# Reading the interface between a nanobody and a butterfly galectin

The starting design is a nanobody (VHH) modelled against the strands and adjoining loops of a galectin from Nymphalidae, or possibly one domain of it.

Target sequence: MDVNSSRENNEVYGTVLNGQASSAWPESHLQNEIMFRLPRPLNANDEIEISGRMIPNPERLFLNLMTGTNVPDYHNIACQVEASFSVQNIFLRCIENGNKYEEVLDQYPADLFPDSEFKFIIKVRVNGSQILDIDIGESYAGSLELKHNLRDITFLSLSNDITKVDELKFRFA

Starting design: QVQLVESGGGLVQVGGSLRLSCVVSGSINDDYDIGWYRQAPGKRREMVADIHYTRKTLYAGSVKGRFTISRDNAKKTSYLQMNNVKPEDTGVYYCRLLFDGIYWGQGTQVTVSS

All structures and binding outcomes here come from computation rather than experiment. Numbering is sequential along each chain, with no antibody scheme.

The binder's CDR1 and CDR2 loops face target Arg125, Asp133 and Tyr140, while CDR3 reaches target Ser129, Ile131 and Glu145. Its framework lies along target Glu102 to Asp106. Every swap is made in the binder, and each design is compared with the template, the best design so far.

## 1. D33S

What does D33S do in CDR1?

The design is predicted to bind worse. Binder Asp33 forms a salt bridge with target Arg125, though it also lies near the like charge of target Asp133. The serine version has no reliable pose, so lost attraction in this setting is only a possible cause.

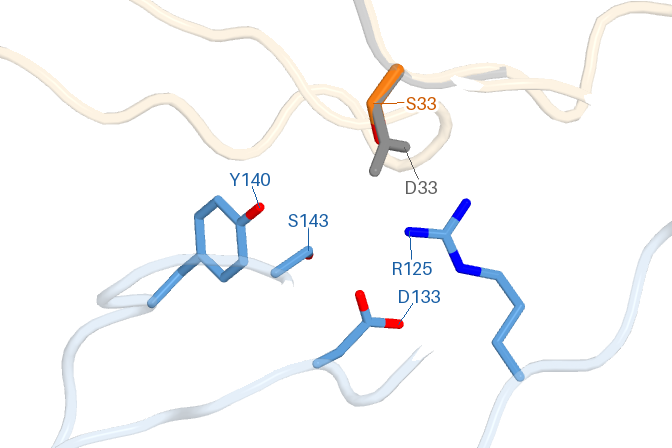
D33S overlaid on the template's pose near target Arg125 and Asp133, with the old side chain gray, the new one orange and target residues blue. Each close-up shows one of several predicted models, with close polar atoms joined by dashes; the text counts only contacts that most of the models share.

## 2. D31N and I102T

How does the binder fare with D31N and I102T?

It scores above the start and becomes the template. In CDR1, Asn31 keeps the backbone hydrogen bond to target Asn127. In CDR3, Ile102 only rests against target Glu145, whereas Thr102 hydrogen-bonds to it through both backbone and side chain. A hydroxyl plausibly suits that carboxylate, although neither swap is tested alone.

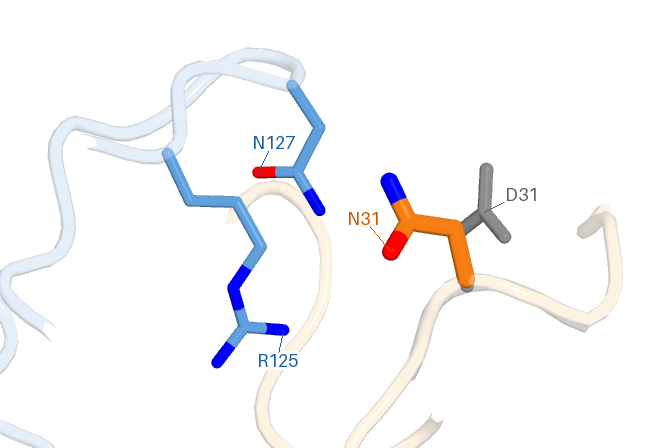
D31N beside target Arg125 and Asn127.

## 3. H52K and Y59R

What happens when H52K and Y59R add positive charge to CDR2?

The pair is expected to reduce affinity sharply. Binder His52 hydrogen-bonds to target Asp133 and fits against it and target Tyr140, while binder Tyr59 only grazes target Asp106. The new contacts are uncertain, but flexible lysine may substitute poorly for the compact ring.

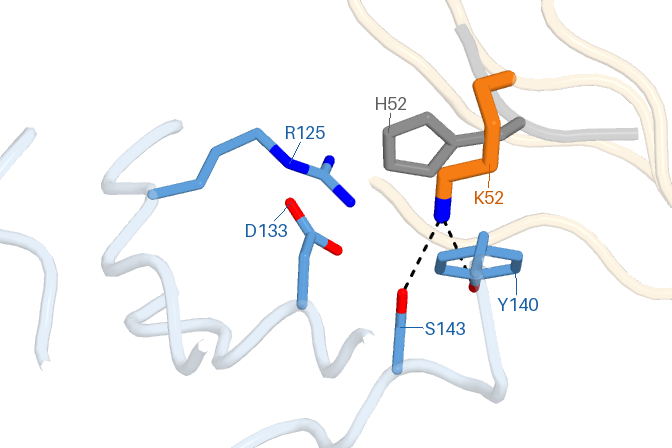
H52K among target Arg125, Asp133 and Tyr140.

## 4. L98Y

How does CDR3 respond to L98Y?

The swap is predicted to be very damaging. Binder Leu98 nestles against target Ile131 and Glu145. No dependable pose emerges with tyrosine, whose larger, rigid ring may not fit there.

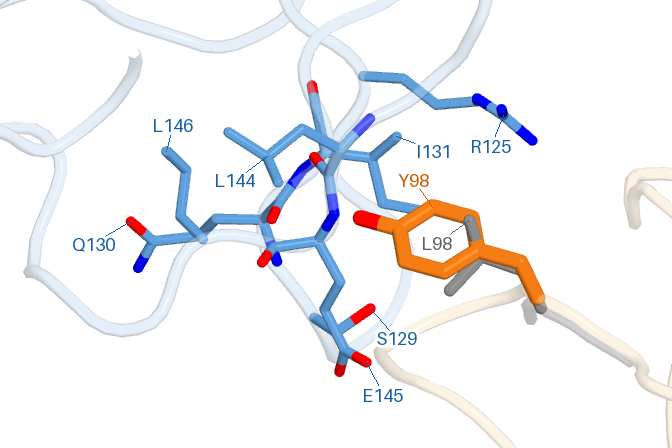
L98Y overlaid on the template's pose near target Ile131 and Glu145.

## 5. L98Y and F99W

What if L98Y comes with F99W?

This design scores far below the template. Binder Phe99 has a backbone hydrogen bond to target Ser129, next to the leucine's packing site. The new rings cannot be placed with confidence, and the previous design suggests that L98Y could explain the drop.

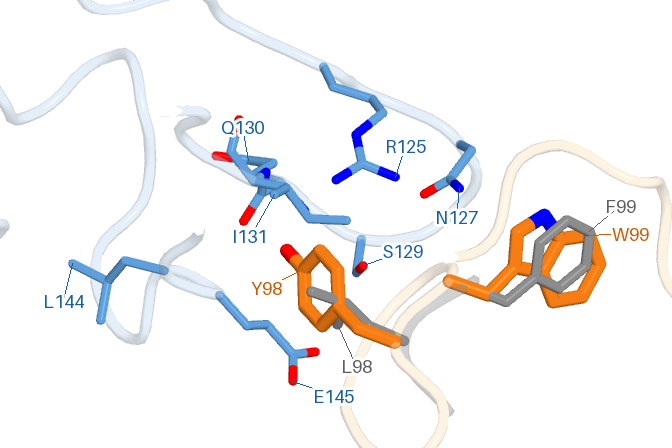
L98Y and F99W on the template's pose, with target Asn127, Ser129 and Ile131.

## 6. Y53N and L58S

Where do Y53N and L58S leave the binder?

It is predicted to bind much worse. In CDR2, Tyr53 lies against target Arg125, and Leu58 against target Gln107, Tyr140 and Ala141. Small polar replacements may give up useful nonpolar contact, though their pose and separate effects are unresolved.

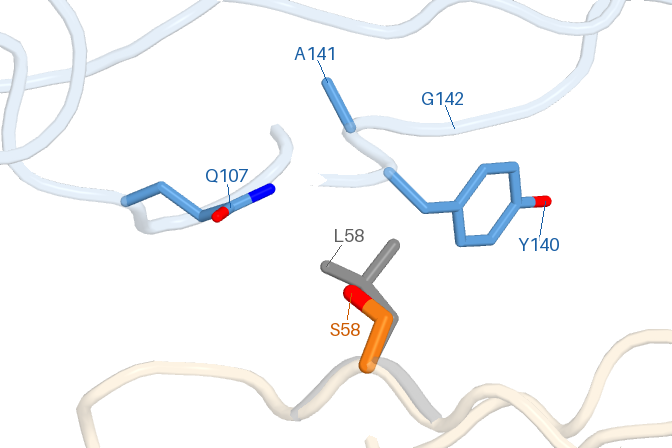
L58S on the template's pose, beside target Gln107, Tyr140 and Ala141.

## 7. D33Y

What comes of introducing a ring with D33Y?

A large loss of affinity is expected. Tyrosine cannot reproduce the aspartate's salt bridge to target Arg125 and may crowd the site, although there is no trustworthy pose to confirm this.

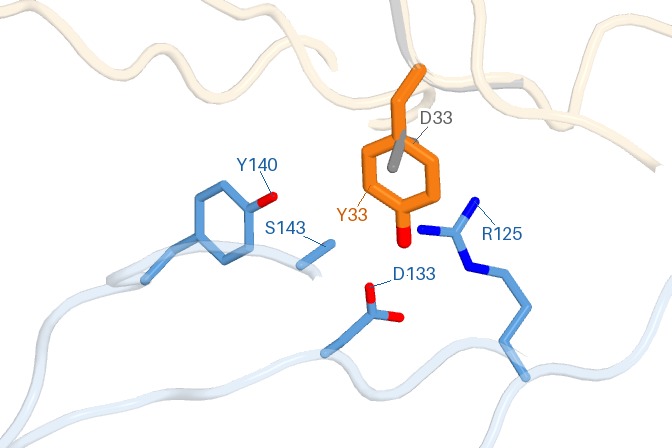
D33Y on the template's pose, facing target Arg125, Asp133 and Tyr140.

## 8. D33F and D100N

How do D33F and D100N compare with the template?

Together they score far below it. Phenylalanine removes the charge that pairs with target Arg125, and the second swap alters a residue touching target Gly128. The pose is uncertain, but bulk at binder position 33 is again a suspect.

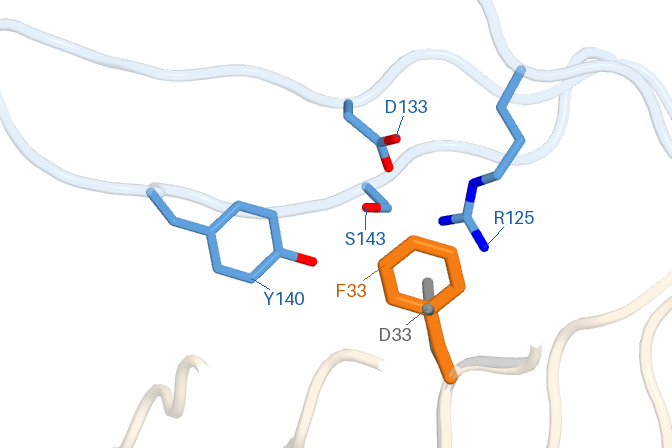
D33F overlaid on the template's pose near target Arg125 and Asp133.

## 9. D33I and H52L

What is the effect of the nonpolar pair D33I and H52L?

It is predicted to be highly damaging. These side chains can supply neither the salt bridge to target Arg125 nor the hydrogen bond to target Asp133. No clear pose results, perhaps because both charges lose polar partners.

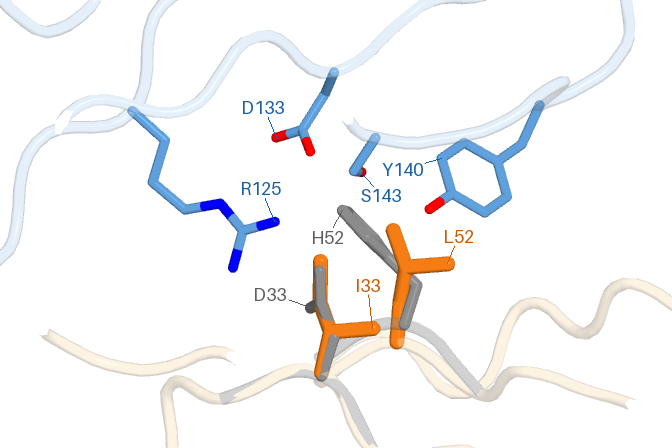
D33I and H52L on the template's pose, with target Arg125, Asp133 and Tyr140.

## 10. F99Y

What does adding a hydroxyl through F99Y change?

The design is predicted to bind much better and takes over as the template. Binder Tyr99 keeps the backbone hydrogen bond to target Ser129 and now also leans on target Asn127. That added contact with a polar loop may explain the gain.

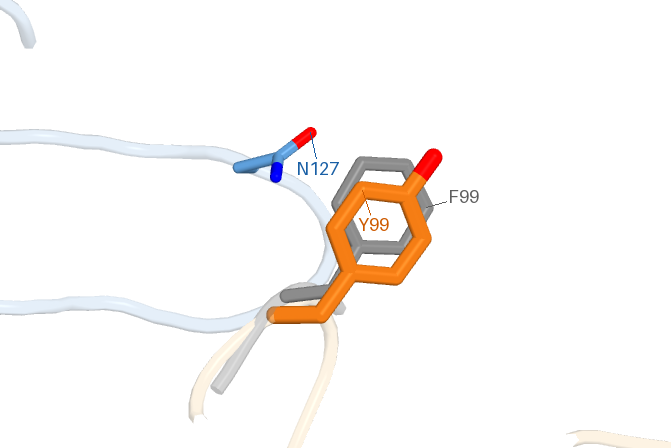
F99Y next to target Asn127.

## 11. D33L and D100L

How does a design with D33L and D100L perform?

It scores far below the template. Leucines replace the aspartates that pair with target Arg125 and touch target Gly128. Nonpolar groups may suit these surroundings poorly, but the design cannot be positioned reliably.

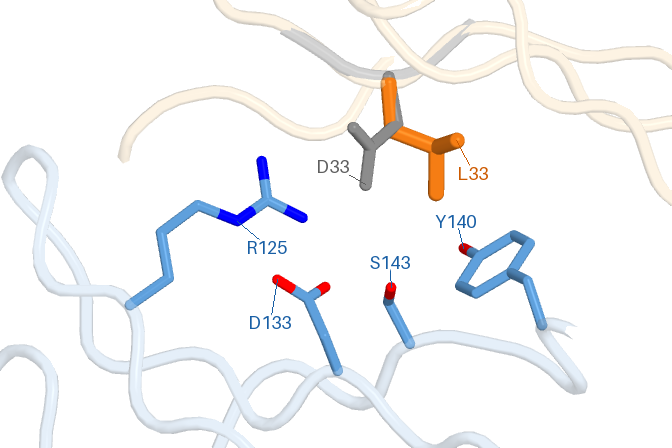
D33L on the template's pose, near target Arg125 and Asp133.

## 12. D33S and Y53L

What happens when D33S is combined with Y53L?

The pair is expected to enhance affinity, and both swaps carry forward. Binder Ser33 trades the salt bridge for a hydrogen bond to target Arg125, against which binder Leu53 packs in the tyrosine's place. Elsewhere, binder Asp50 gains packing and a hydrogen bond with target Tyr140, and binder Leu98 gains a backbone hydrogen bond to target Arg125.

D33S alone scores below the start, so context appears to matter. Y53L or the swaps adopted in between could make the difference.

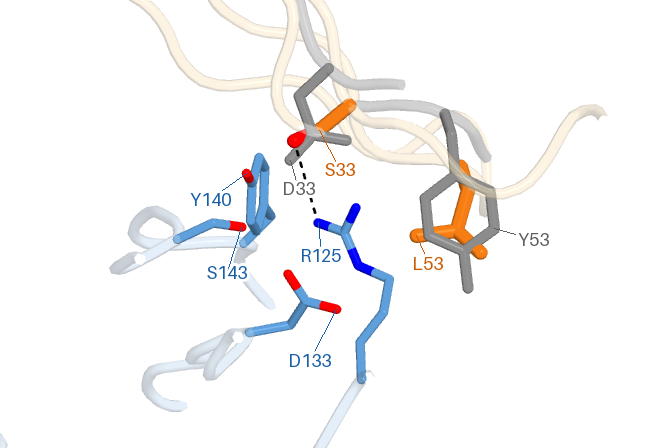
D33S and Y53L around target Arg125, Asp133 and Tyr140.

## 13. N31D and D100N

What follows from moving a negative charge with N31D and D100N?

The change is predicted to be tolerated, scoring about level with the template, which stays. Binder position 31 exchanges a backbone hydrogen bond, now to target Arg125, for faint contact. Binder position 100 shifts from target Asn127 to Gly128. The effects may be small or may cancel.

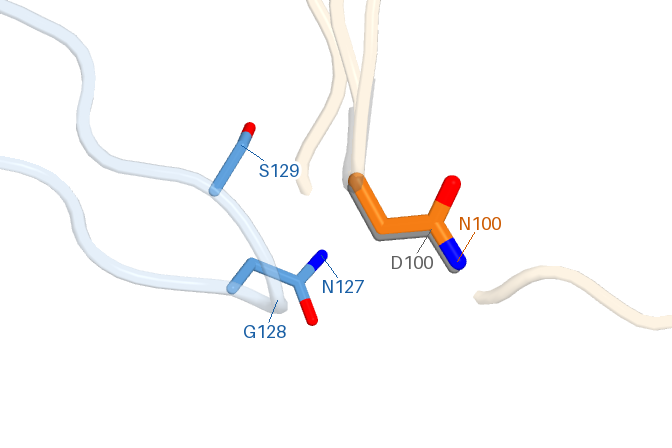
D100N by target Asn127, Gly128 and Ser129.

## 14. L58Y

How does CDR2 take to L58Y?

The design is predicted to bind far worse. Binder Tyr58 retains the leucine's contacts with target Gln107, Tyr140 and Ala141, reaches target Leu105 and hydrogen-bonds to the backbone of target Asp106. These added contacts do not explain the loss.

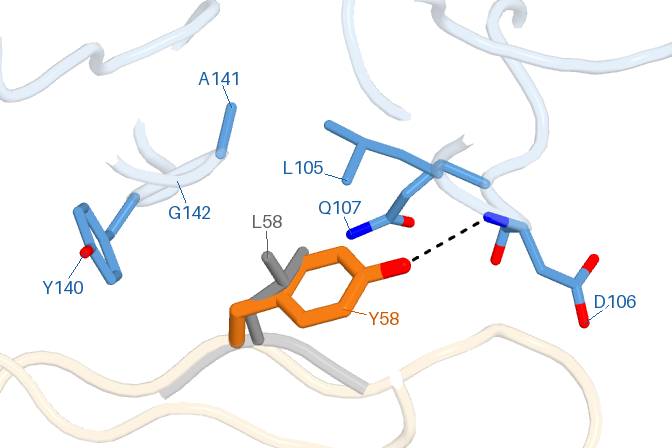
L58Y among target Leu105, Asp106, Gln107 and Tyr140.

## 15. S33N

What does the amide introduced by S33N do?

It is predicted to be advantageous and joins the template. Binder Ser33 hydrogen-bonds to target Arg125, whereas Asn33 bonds to both that residue and target Tyr140. The slightly longer polar group seems able to link the two.

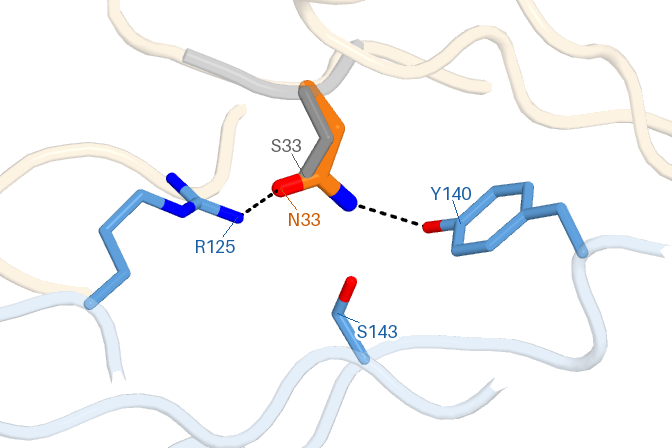
S33N with target Arg125, Tyr140 and Ser143.

## 16. K56L

What results from removing a charge with K56L?

Predicted affinity falls steeply. Although near target Lys123, binder Lys56 forms a salt bridge with target Asp135 and lies against target Tyr140. Leucine yields no convincing pose, suggesting that the lost attraction outweighs any relief from repulsion.

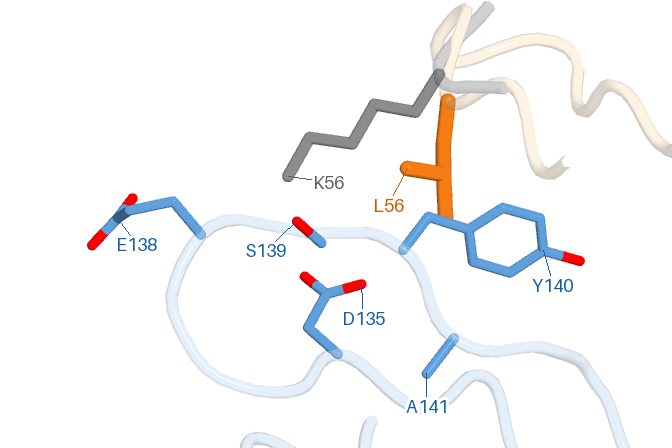
K56L on the template's pose, beside target Asp135 and Tyr140.

## 17. D50A and L58I

How do D50A and L58I work out together?

The design scores far below the template, and its pose is uncertain. Alanine cannot make binder Asp50's hydrogen bond to target Tyr140, and isoleucine reshapes another contact with that ring. Either swap could be responsible.

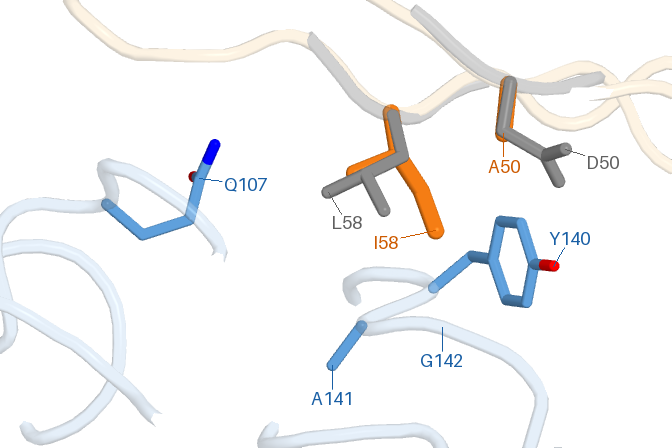
D50A and L58I on the template's pose, near target Gln107, Tyr140 and Ala141.

## 18. L58A and Y59Q

What do the adjacent swaps L58A and Y59Q bring?

The design is predicted to bind better, making it the template. Binder Ala58 still touches target Tyr140 and Ala141 but leaves target Gln107. Binder Gln59 only brushes that glutamine, losing the tyrosine's backbone hydrogen bond to it.

Elsewhere, binder Arg44 and Glu46 gain packing against target Val104, and binder Met47 bonds to it backbone to backbone. Backbone hydrogen bonds from binder Asn31 to target Arg125 and from binder Ser62 to target Asp106 disappear. Smaller side chains may let the framework settle closer, though neither swap is isolated.

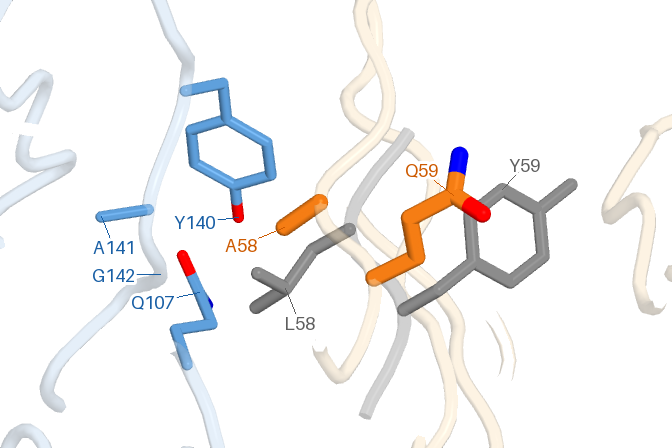
L58A and Y59Q beside target Gln107, Tyr140 and Ala141.

## What this target wants

Design 18 is the best overall. It carries D31N, D33N, Y53L, L58A, Y59Q, F99Y and I102T, has a confidently modelled interface and is predicted to bind far better than the start.

Final sequence: QVQLVESGGGLVQVGGSLRLSCVVSGSINDNYNIGWYRQAPGKRREMVADIHLTRKTAQAGSVKGRFTISRDNAKKTSYLQMNNVKPEDTGVYYCRLLYDGTYWGQGTQVTVSS

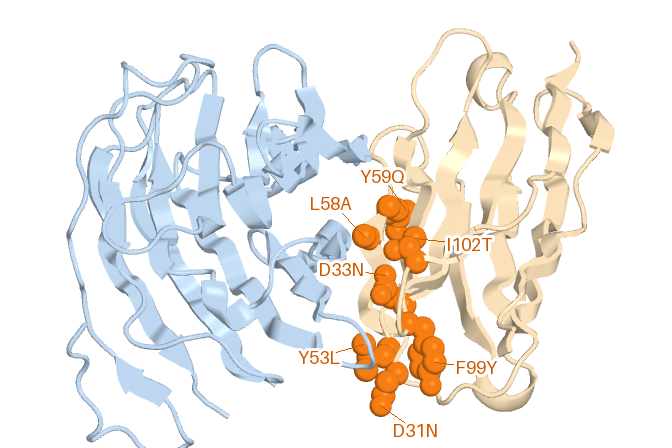
The final complex, with the target pale blue, the binder pale orange and side chains that differ from the start as orange spheres.

Around target Arg125, Asp133, Asp135 and Tyr140, the predictions favor a polar network of binder Asn33, Asp50, His52 and Lys56, flanked by nonpolar Leu53 and small Ala58. In CDR3 they favor Leu98 against target Ile131, Tyr99 against target Asn127 and Thr102 bonding to target Glu145. Framework residues, including Tyr37, Arg44, Met47 and Ser62, hold the target stretch from Glu102 to Asp106, although no swap tests them.

F99Y and S33N have the clearest support, since each is tested alone. The predictions argue against aromatic or large nonpolar residues at binder position 33, tyrosine at 58 or 98, and leucine at 56. They also disfavor replacing binder Asp50 or His52, though only on the evidence of paired swaps.